Mutating an antibody Fv against ribosome-binding factor A

The surface this antibody Fv covers on ribosome-binding factor A, from an unclassified Helicobacter, is largely helical, with an acidic loop alongside. All structures and binding outcomes here come from computation, not from experiment.

The target, possibly one domain of the full protein: MNIKILKTQSILQEALQEALYMLDDTRLNTLNITRVKCSNGKEFAKVYLDPAPIQKEKKEAILKMLKKANNTIRQYLQTSLSWYKTPQLSYEFDNSLENINKLESIFKQIKQKQENKGENRNKK

The starting design: VH: EVQLVQSGAEVKKPGASVKVSCKASGFRSTKYFIHWVRQRPGQGLEWIGWIFTGNGNTMFDPKFQGKARITVDASISTAYLELSRLRSDDTAVYYCSRGTTKYWGQGTLVTVSS VL: AVVMTQTPLSLPVTLGQPASISCKSSQSHVEDDGDVERNWFQQRPGQSPKRLIYLVDVLDSGVPDRFSGSGSGTDFTLKISRVEAEDLGVYYCWQLRGNTATFGQGTKLEIK

Binder residues carry H: or L: for the heavy or light chain and are numbered sequentially along each; target residues have no prefix. Initially, H:F33, H:W50 and H:F52 cover a patch formed by M22, Q75, Y76, T79 and S80. CDR-H3 meets D24 in the acidic loop, and framework residue L:Y54 meets D25. The light-chain loops follow the helical stretch from M65 to Q75. This design is the first running best.

1. Given L:G34→D, the variant is expected to fall far short of the running best in binding the target. The CDR-L1 glycine makes a backbone-to-backbone hydrogen bond with N71. Aspartate gains a salt bridge to K67 but loses that bond, and L:V58 comes off M65. The new charge pair probably cannot make up for the disturbed backbone fit.

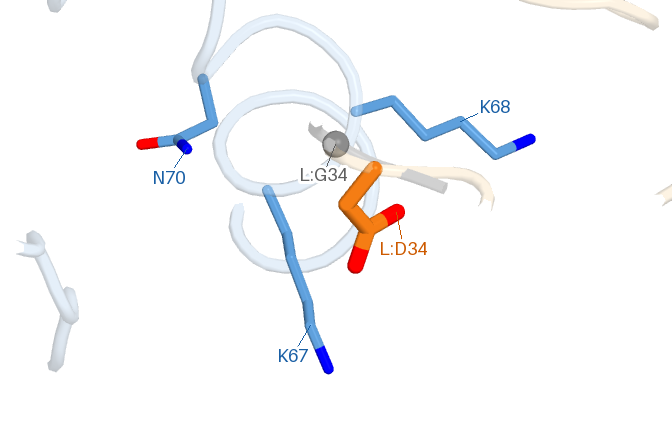
L:G34→D near target K67, K68 and N70, with the old side chain gray, the new one orange and target residues blue. Each close-up shows one of several predicted models, with close polar atoms joined by dashes; a bond that most other predictions lack is treated as absent in the text.

2. Bearing H:N57→K, the binder is predicted to bind more strongly. The CDR-H2 asparagine only grazes T79 and S82, whereas lysine rests against T79. Its longer aliphatic stem plausibly extends the cover that the nearby aromatics give this threonine. The mutation is carried forward.

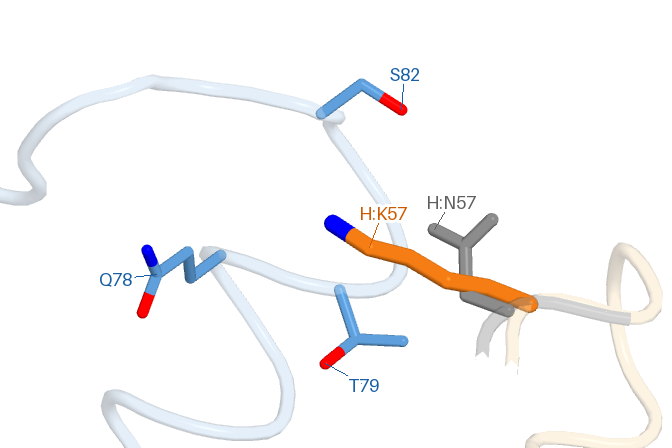
H:N57→K with target Q78, T79 and S82.

3. With H:N55→D included, the binder is modelled to underperform the running best by a wide margin. This CDR-H2 asparagine hydrogen-bonds to the T79 backbone. The aspartate variant cannot be placed reliably on the target, so its contacts are unknown. A likely cause is that the amide can donate a hydrogen bond to a backbone carbonyl, while a carboxylate cannot.

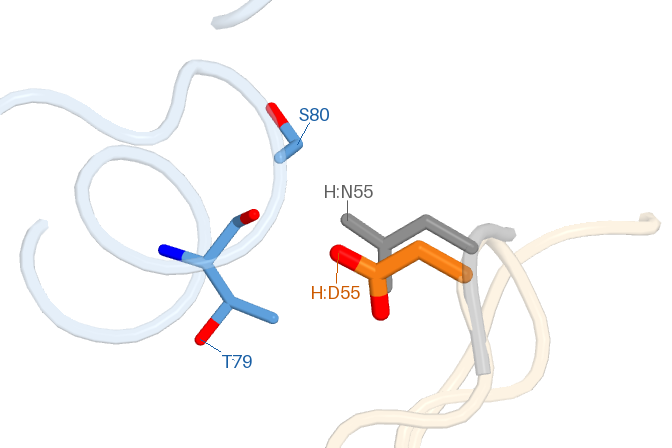
H:N55→D with target T79 and S80.

4. With H:K102→R/L:V58→Y, the binder may well bind more avidly, according to the prediction. In CDR-H3, arginine lies against D24 as lysine did. In CDR-L2, valine only skims D25, R27 and M65, while the larger tyrosine settles against M65 and K68. Elsewhere, H:Y32 gains contact with M22, and L:Y54 a hydrogen bond to R27. The tyrosine makes the more visible change, but the credit cannot be divided. Both mutations join the running best.

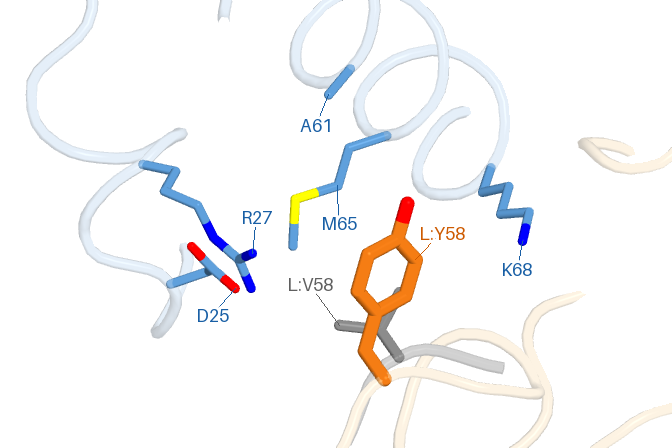
L:V58→Y with target D25, R27, A61, M65 and K68.

5. Should L:D35→N be made, recognition of the target is predicted to deteriorate. The CDR-L1 aspartate hardly reaches N71, and asparagine adds a hydrogen bond to N70. Across the interface, however, H:R28 loses its hydrogen bond to the N29 backbone and H:Y32 leaves M22. The local gain may come with a shift in how the whole Fv sits.

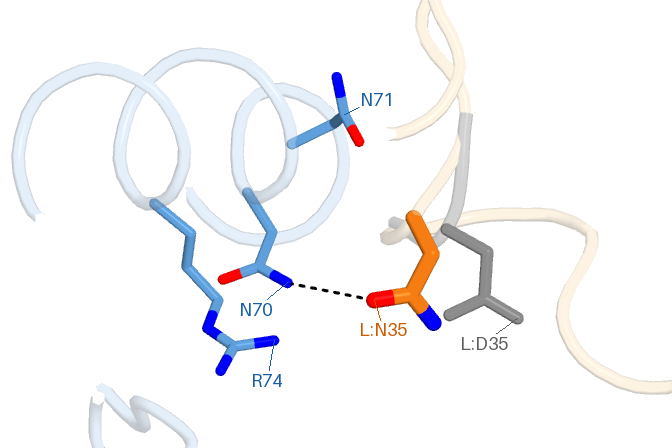
L:D35→N with target N70, N71 and R74.

6. Given H:Y103→K/L:G98→N, the variant is expected to bind far more weakly than the running best. The CDR-H3 tyrosine is by now only marginally in touch with D24, while the CDR-L3 glycine hydrogen-bonds to N71 through its backbone. Neither replacement holds a lasting contact, although H:R98 regains a salt bridge to D24 that it had at the start. The lost N71 bond is a plausible cause, but either mutation could be responsible.

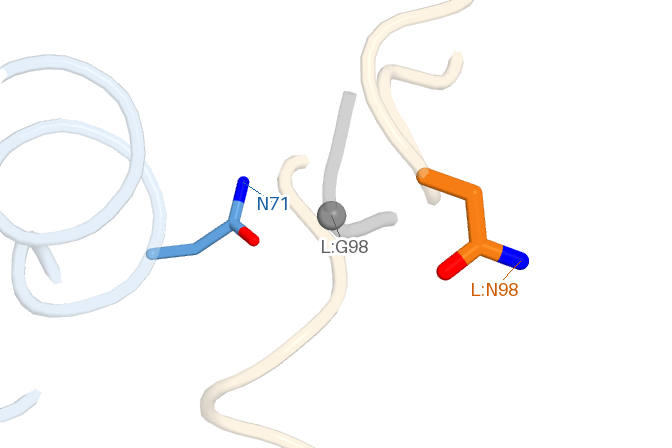
L:G98→N with target N71.

7. Bearing L:D35→L, the binder has much weaker predicted binding. Leucine merely brushes N71 and R74, adding little to aspartate's faint contact, and H:Y32 again leaves M22. Direct contacts hardly explain so large a drop. Both replacements here remove a negative charge, which may support the loop or complement nearby R74.

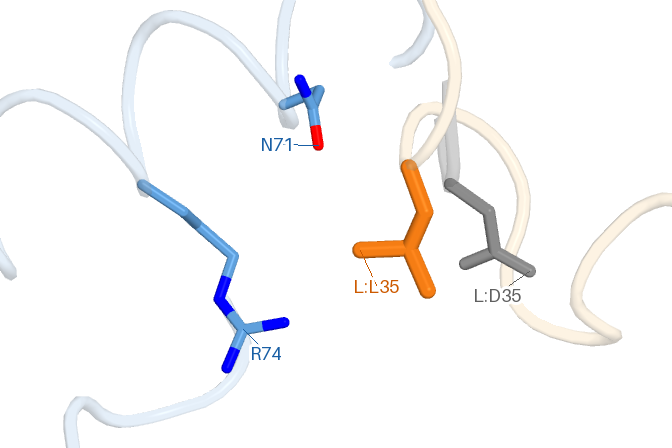
L:D35→L with target N71 and R74.

8. As long as L:G34→T is the only change, the binder is expected to track the running best closely. Threonine preserves the backbone hydrogen bonds that glycine now makes to N70 and N71, and adds contact with K67 and N70. The H:R98 salt bridge to D24 also returns. Set beside the aspartate variant, this suggests that a side chain is tolerated if the backbone bond to N71 survives. Glycine stays.

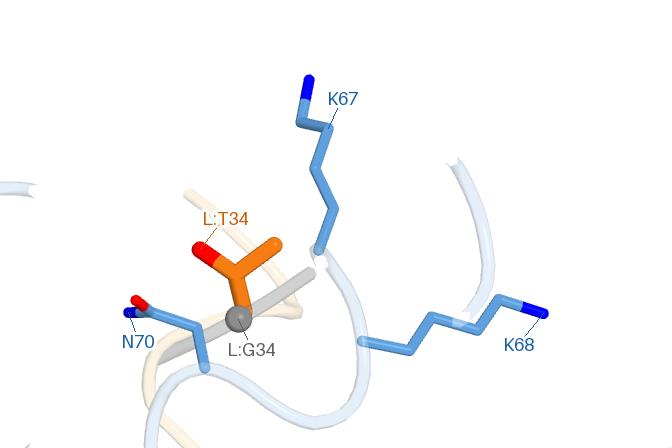
L:G34→T with target K67, K68 and N70.

9. With H:R98→H, the binder may well hold the target more tightly, as modelled. In the running best, this CDR-H3 arginine has no persistent partner on the target. Histidine makes only glancing contact with M22, while L:Y58 gains contact with R27. The benefit may be indirect, with a compact, mostly neutral ring fitting better than a long, unpaired cation. This becomes the running best.

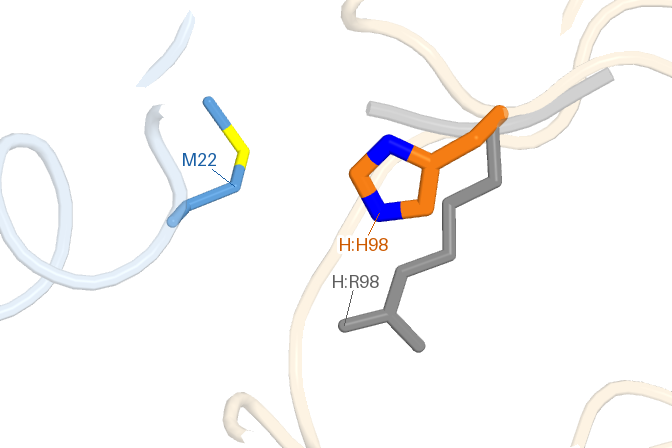
H:R98→H with target M22.

10. Should H:F33→W/L:Y54→K be made, predicted recognition deteriorates sharply. In CDR-H1, tryptophan keeps phenylalanine's contacts with M22, Q75 and Y76 but loses T79. Lysine trades tyrosine's packing and hydrogen bond at D25 for salt bridges to D24 and D25. H:Y32, H:K57 and L:Y58 also lose contact with M22, T79 and R27, respectively. The new charge pairs seem not to offset the looser packing, though neither mutation can be singled out.

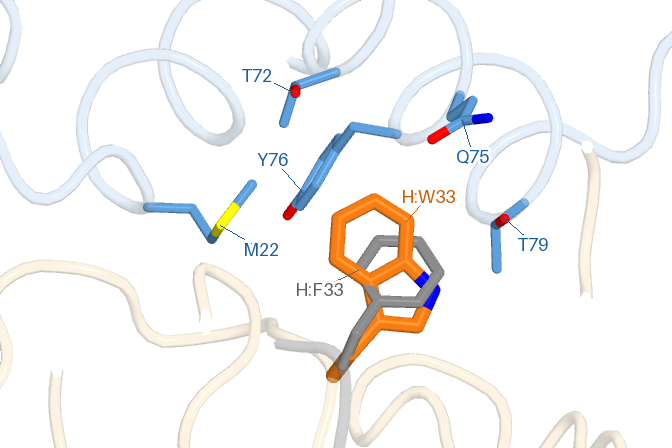
H:F33→W with target M22, T72, Q75, Y76 and T79.

11. Given L:Y54→T, the variant is expected to fall short of the running best. Tyrosine both leans on D25 and hydrogen-bonds to it. Threonine, presumably too short, keeps no stable target contact, and H:R28 loses its bond to the N29 backbone. A hydroxyl alone appears insufficient without the ring's reach and surface.

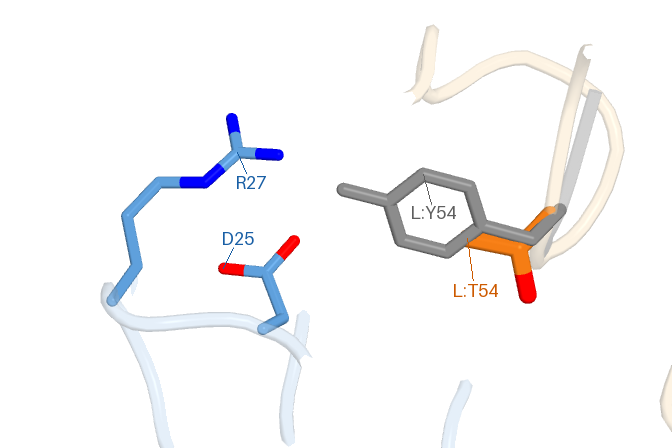
L:Y54→T with target D25 and R27.

12. Bearing L:D32→E, the binder has essentially unchanged predicted binding strength. The CDR-L1 aspartate forms a salt bridge with K67, which the longer glutamate only grazes. The exact geometry of this pair may therefore matter little while the charge is retained. Aspartate stays.

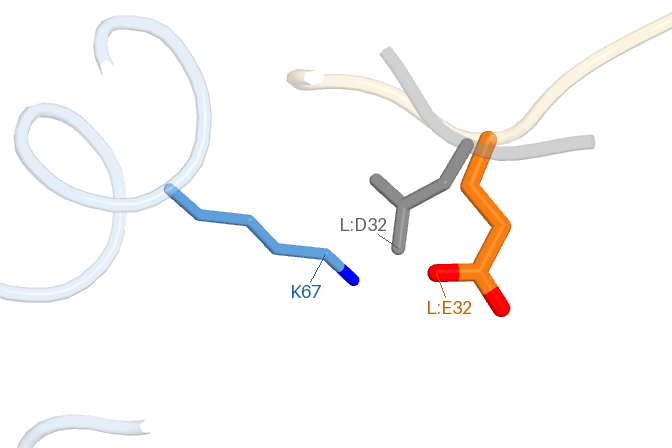
L:D32→E with target K67.

13. With H:K57→R/L:Y54→R included, the binder is computed to lag far behind the running best. H:R57 keeps the T79 contact and adds a hydrogen bond to S82. L:R54 lies against D25 and replaces tyrosine's hydrogen bond with a salt bridge, but brings its positive charge close to R27, which L:Y58 no longer contacts. Repulsion may contribute, although the mutations are not separated. Every variant lacking L:Y54 is predicted to lose ground.

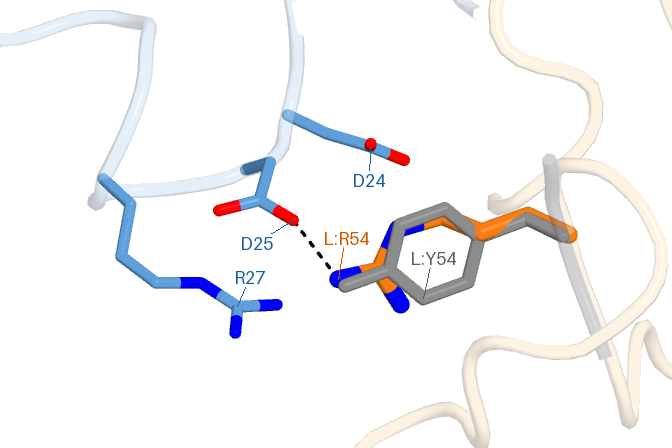
L:Y54→R with target D24, D25 and R27.

14. With L:Y58→W, the binder may well bind far less avidly, by the prediction. Tyrosine spans R27, M65 and K68, whereas tryptophan keeps the first two and loses K68. Since valine made only light contact here, the site seems to suit a ring of tyrosine's size and shape rather than bulk as such.

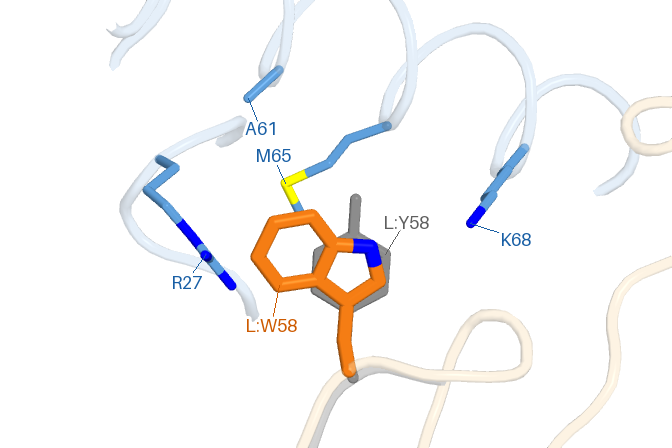
L:Y58→W with target R27, A61, M65 and K68.

The best design overall is variant 9, which carries H:N57→K/H:R98→H/H:K102→R/L:V58→Y. Its predicted binding is far better than that of the start, and its interface is modelled with confidence.

The final design: VH: EVQLVQSGAEVKKPGASVKVSCKASGFRSTKYFIHWVRQRPGQGLEWIGWIFTGNGKTMFDPKFQGKARITVDASISTAYLELSRLRSDDTAVYYCSHGTTRYWGQGTLVTVSS VL: AVVMTQTPLSLPVTLGQPASISCKSSQSHVEDDGDVERNWFQQRPGQSPKRLIYLVDYLDSGVPDRFSGSGSGTDFTLKISRVEAEDLGVYYCWQLRGNTATFGQGTKLEIK

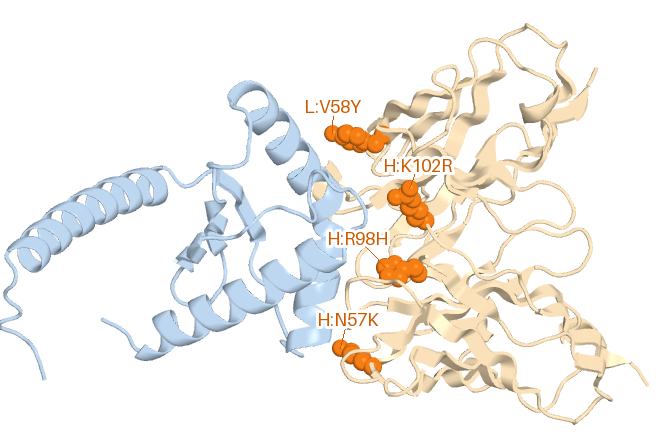
The whole final complex, with the target pale blue, the binder pale orange and side chains that differ from the start as orange spheres.

On this target, the predictions favor aromatic cover of the patch from M22 to S80, supplied by H:Y32, H:F33, H:W50 and H:F52. Around T79 they also favor a neutral amide at H:55 and lysine at H:57. Near the acidic loop, the preferred arrangement has L:Y54 on D25, H:T100 and H:R102 against D24, and histidine at H:98. Tyrosine at L:58 links R27 to M65 and K68.

Along the helix, the favored designs keep the backbone bonds from L:34 and L:98 to N71, aspartate at L:35, and acidic residues facing K67 and K68, though the K68 pairing is untested. The predictions argue against an acid at H:55 or L:34, tryptophan at L:58, and trading L:Y54 or an established backbone hydrogen bond for a new salt bridge.